# A nanobody on the helices and loops of an aldolase-like protein

The surface this nanobody covers is made of two helical stretches, the loops that follow them, and a further loop to one side. It offers a mix of exposed backbone, acidic side chains and small nonpolar patches. The target is a deoxyribose-phosphate aldolase-like protein, possibly one domain of a longer chain.

Target sequence: MKLNKYIDHTLLKPEATATDIEKLCLEAKQYEFASVCVNPTYVSLAYELLQDTNVNVCVVVGFPLGANITETKIMEITNALHDGASEIDMVMNISQFKSNNYDLVADEMRACKKAAGEAVVKVYHITTRILLTLFYQHNRKLANTPNFINTPSYSLSTLP

Starting nanobody: QVQLVESGGGLVQAGGSLRLSCAASGRSLRNHVMAWFRQAPGKEREFVAAVNWVRVTEYADSVKGRFTISRDNAKNTVFLQMNSLKPEDTAVYYCAAMRGPLRDMRPEDAAYWGQGTQVTVSS

The predicted pose of the binder on its target:
């Protein structure tokens, strides 16, 4: 089993340029990584560079704070899917979770997963362990859909 | 090399249904948008429907609600279910694998074309 097939080659720095994304995509293609992970503005560029390869395009949604309203996250998802993304790395609403608004967080995750359709959805947040426990207890349907996958690790240095 | 082969065309009365198939062979097209276009005599080739690798779809306004595009990636096959057919749907229907994402589907953006299958809707 090749370990390179489990790597999400990521560039999310706010100052990243198109040239940096081209290098990211060439590296992912050369080493046959599973995906590249980019900000929404670079999804179409990454897709055009990688569409003839087995490397998937992953986009971040609600990144980095998770604080965008649900409708904005849904629009990011739908636009990214049209632009060439096949994987979604979303940040849940951490503030609403810490405010004990667990039903609102669960409702948002369900709406975003529905908007993602057949795309792979991965969730990133500082309190992933706690939220996954609550999701499995409250949202078994969400955890059982074919689009839900355990989140690969990001470097925590990419969050404020 | 990539080949796209359409089938399922034919003659049908208005109000009827047809199901077109497009079998792809050669190279994997898993990351391509797959689309159907059609061309009536004396007209330009026009977009009908498209589906991407995660089954997001787009339709021309003239066929929304009547046509359904789908894909089976395991069989490398794309389908077009055409219901409530009208004489205006009479055309040669072409399968295409598109270059680029699911936006503004134009014939010049196709990387590969099928040979076409005739659909004729009689009144």
């Amino acid at each position: 089993m090749k370990l390179n097939k489990y790597i999400d080659h990521t560039l999310l720095k706010p100052e990243a340029t198109a040239t940096d994304i081209e290098k990211l995509c060439l590296e992912a293609k050369q080493y046959e990584f599973a995906s590249v992970c980019v900000n929404p503005t670079y999804v179409s560029l990454a897709y055009e560079l990688l569409q003839d390869t087995n490397v998937n395009v992953c986009v971040v949604v609600g990144f980095p704070l998770g604080a965008n309203i649900t409708e904005t996250k849904i629009m990011e998802i739908t636009n990214a899917l049209h632009d060439g993304a096949s994987e979604i790395d979303m940040v849940m609403n951490i503030s609403q979770f810490k405010s004990n608004n667990y039903d609102l967080v669960a409702d948002e995750m369900r709406a975003c997963k529905k908007a993602a359709g057949e795309a792979v959805v991965k969730v990133y947040h500082i309190t992933t362990r706690i939220l996954l426990t609550l999701f499995y207890q409250h949202n078994r349907k969400l955890a059982n859909t074919p689009n839900f996958i355990n989140t690969p690790s990001y470097s925590l240095s990419t969050l404020p | 090399q990539v080949q796209l082969v359409e089938s399922g065309g034919g003659l049908v009365q208005a109000g009827g249904s047809l199901r077109l198939s497009c079998a792809a062979s050669g190279r994997s097209l898993r990351n391509h948008v797959m689309a159907w276009f059609r061309q009536a005599p004396g007209k330009e080739r026009e977009f009908v429907a498209a589906v991407n690798w995660v089954r997001v779809t787009e339709y021309a306004d003239s066929v929304k609600g009547r046509f359904t595009i789908s894909r089976d990636n395991a069989k490398n096959t794309v389908f077009l279910q055409m219901n409530s057919l009208k004489p205006e749907d009479t055309a040669v229907y072409y399968c295409a694998a598109m270059r680029g994402p699911l936006r503004d589907m134009r014939p010049e953006d196709a990387a590969y074309w099928g040979q076409g299958t005739q659909v004729t809707v009689s009144s």

Nothing here is measured: all structures and effects on binding are a model's predictions. Residues are numbered sequentially along each chain, with no antibody numbering scheme. Every substitution is in the nanobody, and each variant is built on and compared with the current lead, the best design so far.

## CDR3 and the target's Asp83

With R103G, predicted affinity falls sharply. In the starting design, Arg103 of the binding loop CDR3 forms a salt bridge with the target's Asp83, at the end of a helix. Glycine has no side chain to pair with that acid, and the model can no longer place the nanobody reliably.

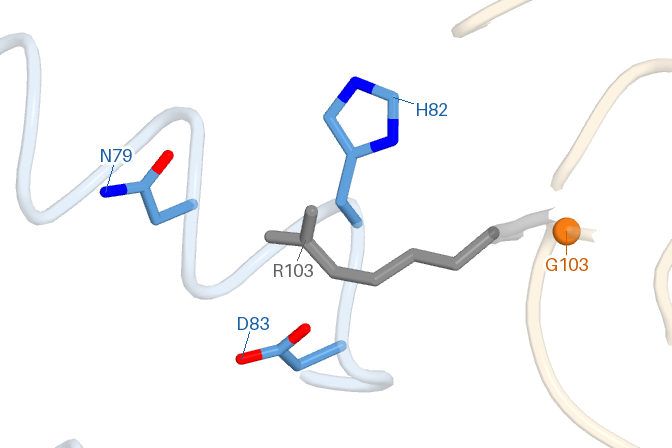
R103G, with the old side chain in gray, the new residue in orange, and the target's Asn79, His82 and Asp83 in blue. The close-ups each come from a single predicted structure, whose polar contacts are dashed; only those that persist from model to model count as bonds in the text.

N31Y/W53T/R103N is predicted to be highly damaging, and no dependable binding mode emerges. Besides the arginine, it replaces CDR1's Asn31, which hydrogen bonds to the target's Tyr47 and Thr53, and CDR2's Trp53, which rests against the target's Tyr47, Gly84 and Ser86. Their shares of the loss cannot be separated.

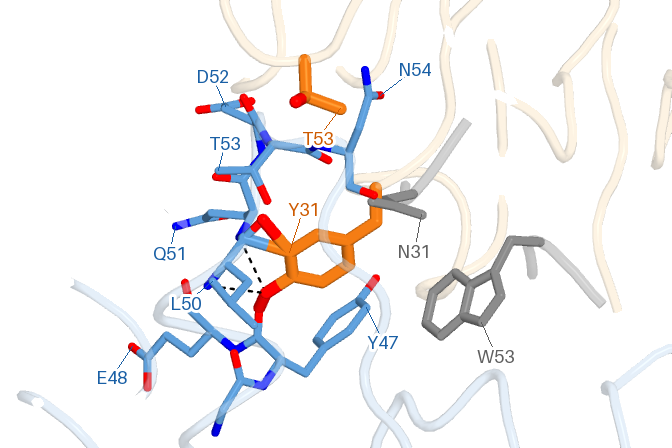
N31Y and W53T near the target's Tyr47, Gln51 and Thr53.

M98E/R99K/R103K is predicted to weaken binding greatly. The nanobody's Met98 and Arg99 only graze the target's Gln51, so the change at 103 is the natural suspect. Lysine keeps the charge but lacks arginine's flat, forked end, which pairs well with a carboxylate. With several substitutions and an uncertain complex, that explanation remains an inference.

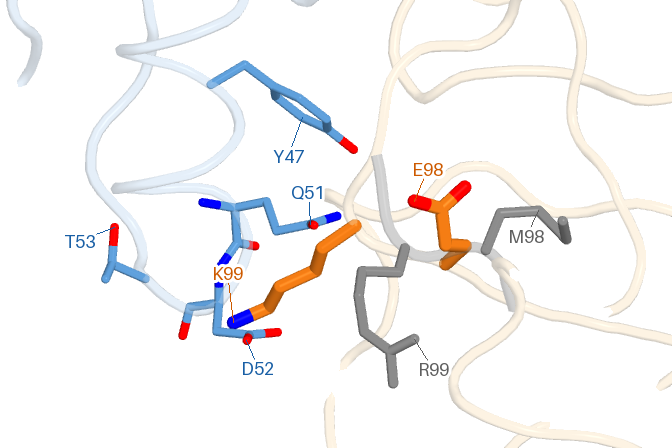
R99K and M98E, laid onto the earlier design's pose, near the target's Tyr47, Gln51 and Asp52.

## Around the target's His82 and Asn54

Predicted affinity decreases with R30Y/E58R/L102K. In the current lead, Arg30 hydrogen bonds to the backbone of the target's Asn54, while Glu58 and Leu102 both hold the target's His82. Two new positive charges may suit that histidine poorly, but the variant's placement is too uncertain to tell.

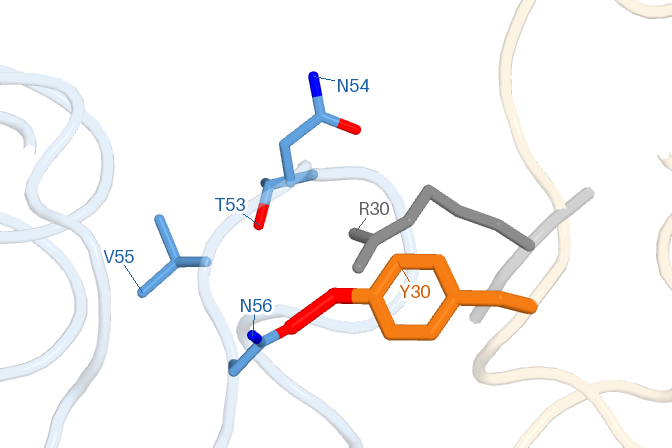
R30Y beside the target's Thr53, Asn54, Val55 and Asn56.

V54L/E58W/L102I is predicted to be deleterious. CDR2's Val54 normally nestles against the target's Ser86 and Ala119, and the other substitutions again alter the partners of its His82. Larger or differently branched side chains may fit less well, though there is no reliable structure to show a clash.

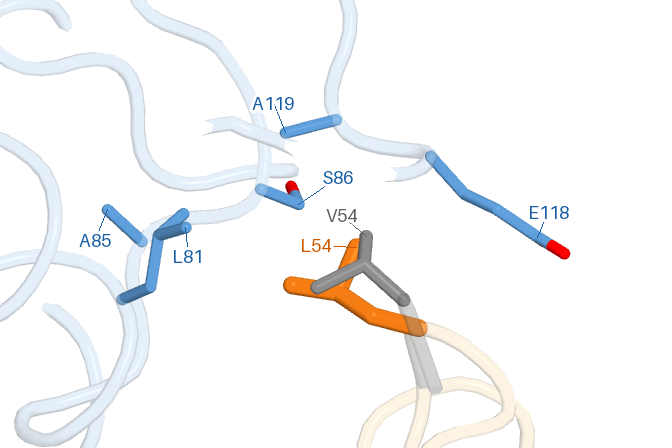
V54L among the target's Leu81, Ser86, Glu118 and Ala119.

For N31G/G100K/L102Q, predicted affinity falls, and the nanobody has no settled position. Glycine removes the amide that Asn31 offers the target's Thr53 backbone, and glutamine puts a polar group where leucine lies against the target's His82. The nanobody's Gly100 hydrogen bonds through its backbone to the target's Tyr47 and Gln51, a close approach that lysine could disturb.

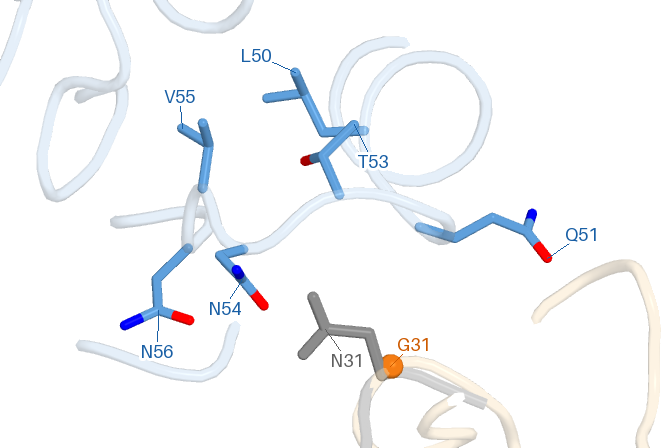
N31G near the target's Gln51, Thr53 and Val55.

R103M is predicted to be severely damaging. Methionine is long and flexible like arginine, but it cannot form a salt bridge with the target's Asp83, and the model finds no convincing complex. Taken with the glycine result, this suggests that arginine's charged tip matters and a long side chain is not enough.

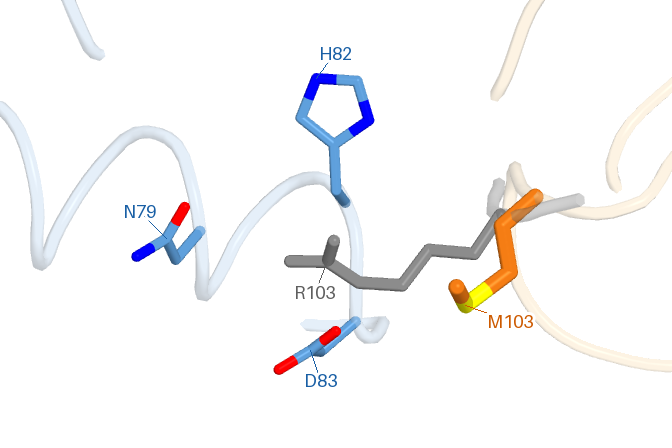
R103M beside the target's Asn79, His82 and Asp83.

E58D/R99H/R103P brings a large decrease in predicted affinity and leaves the binding mode unresolved. Aspartate shortens the side chain that reaches the target's His82, and histidine replaces a marginal contact with its Gln51. Proline removes the salt bridge and constrains the CDR3 backbone. Losing Arg103 could account for the result by itself.

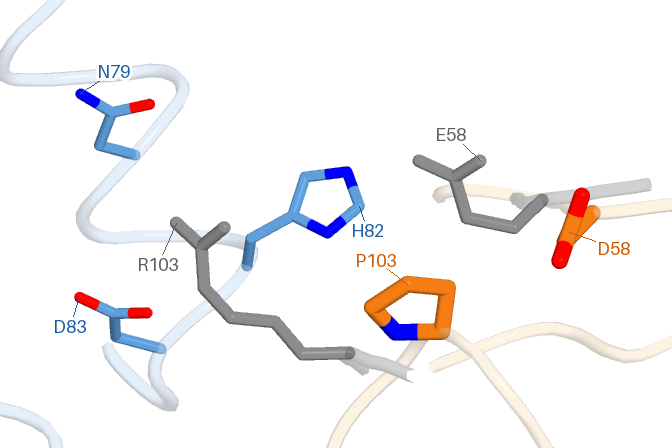
R103P and E58D near the target's Asn79, His82 and Asp83.

V33I/N52D/E58Y is predicted to be roughly neutral. Ile33 brushes the target's Tyr47 as valine does. The nanobody loses Asn52's hydrogen bond to the target's Leu81 backbone, Val56's packing against that leucine, and the hold of positions 58 and 102 on the target's His82. Meanwhile, CDR1 gains contacts with the target's Asp52 and Asn54, which may compensate. The starting design remains the current lead.

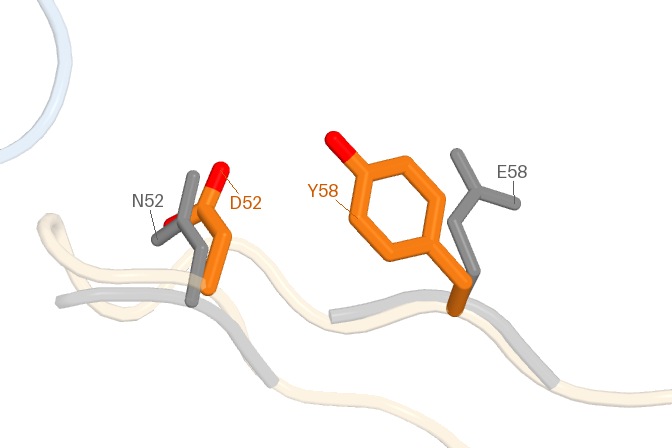
E58Y and N52D, with the old binder laid onto the new pose and no target residue close enough to be drawn.

## The target's Gln51 and the helix before it

H32W is predicted to strengthen binding. CDR1's His32 hydrogen bonds to the target's Asp52, whereas tryptophan lies against the neighboring Gln51, and the nanobody's Asn31 gives up its own packing there. The broad indole ring plausibly gains more by covering this loop than is lost with the hydrogen bond. This variant becomes the current lead.

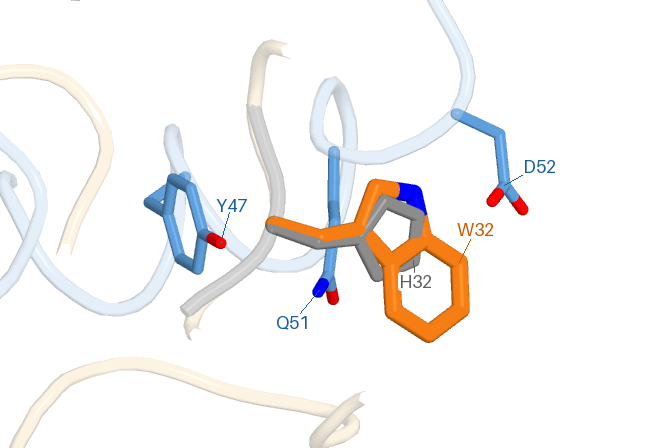
H32W beside the target's Tyr47, Gln51 and Asp52.

With P101I, predicted affinity decreases steeply, and the docking becomes uncertain. CDR3's Pro101 sits against the target's Tyr47 and Asp83, spanning both helices. Its compact ring also restricts the backbone, so isoleucine may sacrifice the loop's shape even though it keeps the position nonpolar.

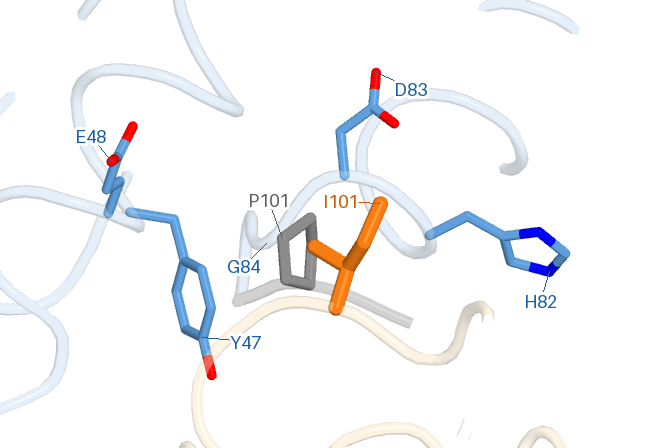
P101I among the target's Tyr47, Glu48, His82 and Asp83.

## The loops bearing the target's Ser86 and Thr53

Predicted affinity rises with W53Q/R55G/V56M. In place of tryptophan's packing, Gln53 hydrogen bonds to the target's Ser86 and the backbone of its Gly84. Met56 covers the target's Leu81 and His82, where valine at this stage reaches only Leu81. Gly55 gives up a salt bridge to the target's Glu118, while CDR1 gains contacts with the target's Gln51. A better polar match and longer reach may outweigh the lost charge pair, though no substitution is tested alone. All three enter the current lead.

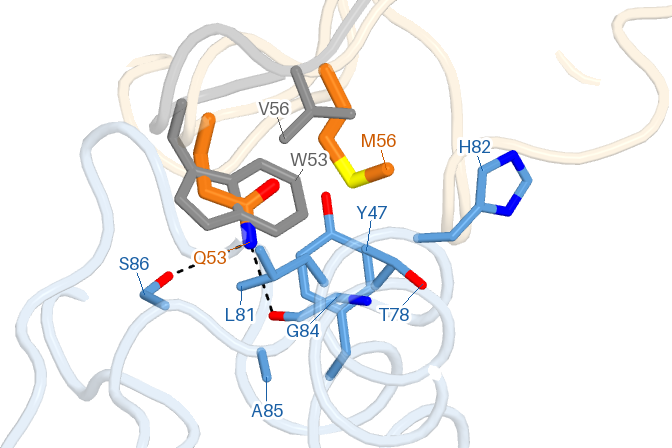
W53Q and V56M near the target's Leu81, His82, Gly84 and Ser86.

R30Y/N31D/G100Y is predicted to be strongly deleterious, with no trustworthy arrangement of the two proteins. The original residues hydrogen bond along the target's Gln51 to Asn56 stretch. Aspartate lacks asparagine's side-chain hydrogen bond donor, and the tyrosines introduce rigid bulk, so any of the three could disrupt that network.

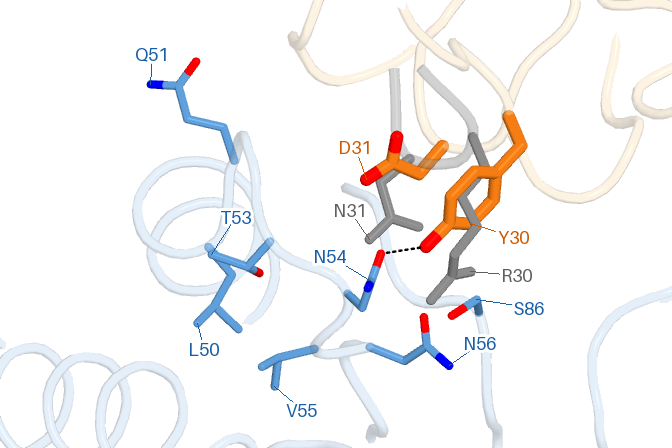
N31D and R30Y beside the target's Gln51, Thr53, Asn54 and Asn56.

N31L/G55R/R103T makes predicted affinity fall a long way. It restores the arginine that earlier paired with the target's Glu118, but removes the amide facing the target's Thr53 and the charge facing its Asp83. The complex is too poorly defined to show whether the Glu118 salt bridge returns.

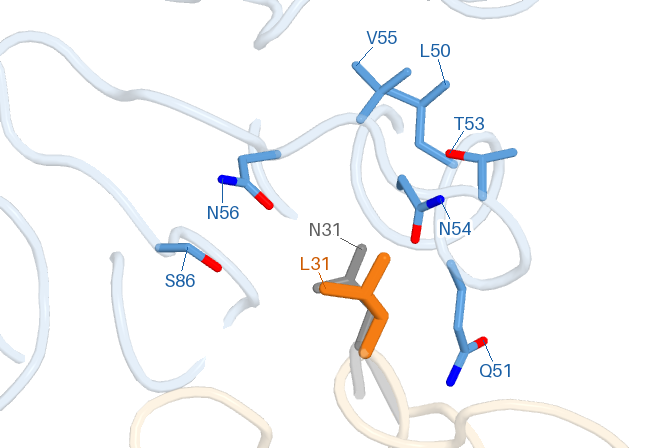
N31L, laid onto the earlier design's pose, near the target's Gln51, Thr53 and Val55.

## The helical face around the target's Tyr47 and Leu81

R30T/R99T/P101Y is predicted to weaken binding. Thr30 loses arginine's hydrogen bonds to the target's Asn54 and Asn56, and position 99 stays peripheral. Tyr101 keeps proline's contacts with the target's Tyr47 and Asp83, trading its Glu48 for Ser44 and His82. A large ring can therefore be accommodated here, and the cost may come from losing proline's rigidity, Arg30's bonds, or both.

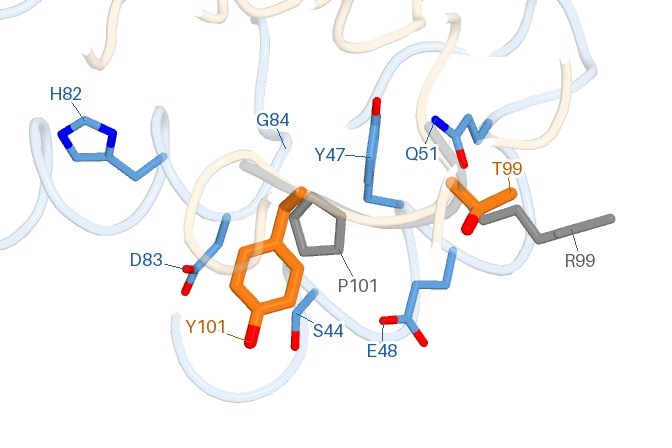
P101Y and R99T near the target's Ser44, Tyr47, Gln51, His82 and Asp83.

N52G/L102S/R103K is predicted to be very damaging. Gly52 loses the hydrogen bond to the target's Leu81 backbone, and Ser102 only skims the target's His82, which leucine holds through packing and backbone hydrogen bonds. Lys103 makes no lasting contact, again suggesting that positive charge alone does not replace arginine.

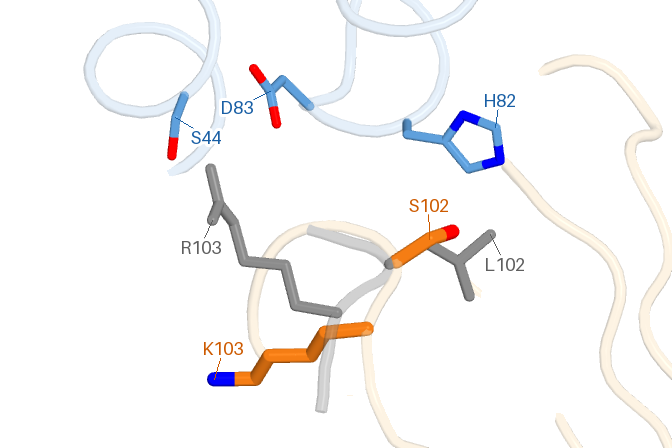
R103K and L102S beside the target's Ser44, His82 and Asp83.

With V54T/D104N/M105Y, predicted affinity increases. Threonine is shaped much like valine and keeps its contacts with the target's Leu81, Ser86 and Ala119. CDR3 positions 104 and 105 have no steady partner on the target before or after, although nearby Pro101 now reaches the target's Ser44. The contacts do not clearly explain the gain, and all three substitutions join the current lead.

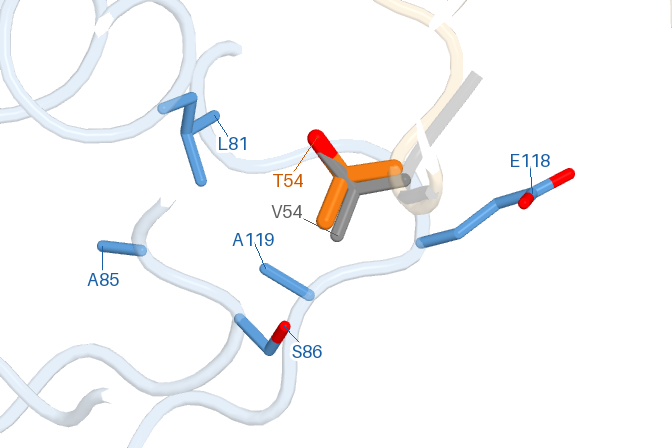
V54T among the target's Leu81, Ser86 and Ala119.

L102A is predicted to be deleterious. Alanine loses leucine's packing against the target's His82, and the nanobody's Glu58 loses its hydrogen bond to the same residue. Contacts made by the nanobody's Asn31 and Gln53 shift too, suggesting that leucine helps seat the wider interface. The current lead keeps Leu102.

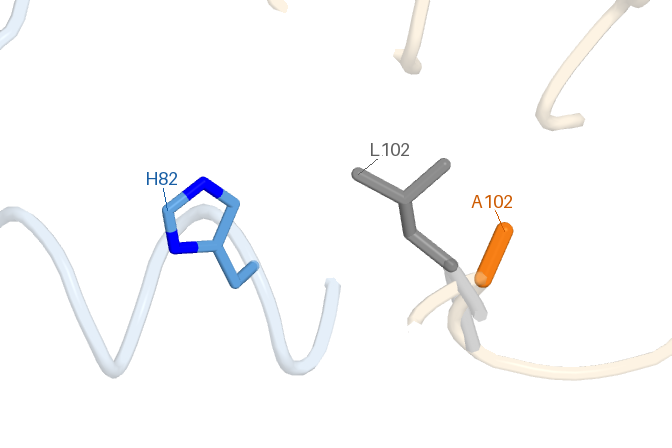
L102A beside the target's His82.

## The whole interface

The best design overall carries H32W/W53Q/V54T/R55G/V56M/D104N/M105Y. Its predicted affinity is far higher than that of the starting nanobody, and its interface is modelled with confidence.

Final nanobody: QVQLVESGGGLVQAGGSLRLSCAASGRSLRNWVMAWFRQAPGKEREFVAAVNQTGMTEYADSVKGRFTISRDNAKNTVFLQMNSLKPEDTAVYYCAAMRGPLRNYRPEDAAYWGQGTQVTVSS

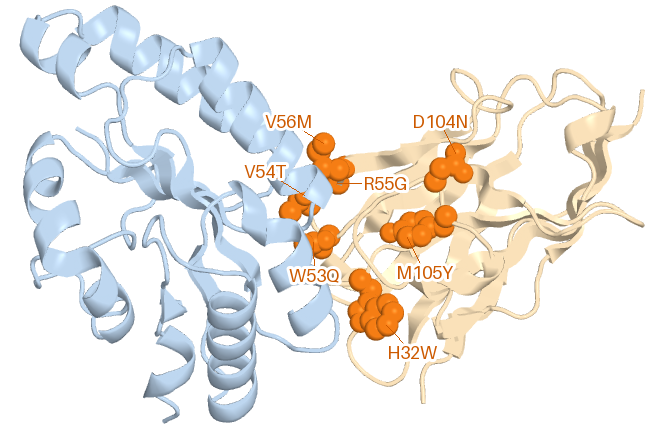
The whole final complex, with the target in pale blue, the nanobody in pale orange, and side chains that differ from the start as orange spheres.

Along the target's Gln51 to Asn56 stretch, the predictions favor hydrogen bond donors for the exposed backbone and a broad aromatic ring beside them. The nanobody's Arg30, Asn31 and Trp32 fill these roles, with Gly100 bringing its backbone close. Tryptophan at 32 is the only gain traced to a single substitution.

Around the target's Leu81 and Ser86, the favored CDR2 has amides at 52 and 53, a small branched residue at 54 and a flexible nonpolar one at 56, with Glu58 reaching the target's His82. This evidence comes from combined substitutions. The salt bridge to the target's Glu118 appears dispensable.

On the helices, the predictions favor a compact, rigid proline at nanobody position 101, a leucine at 102 to cover the target's His82, and arginine at 103. Arg103's salt bridge to the target's Asp83 is not among the final design's steady contacts, so it may not be the whole explanation. Even so, every variant lacking that arginine is predicted to bind far more weakly. The changes to avoid are replacing Arg103, even with lysine, exchanging Pro101, trimming Leu102 and, less certainly, removing the donors at 30 and 31.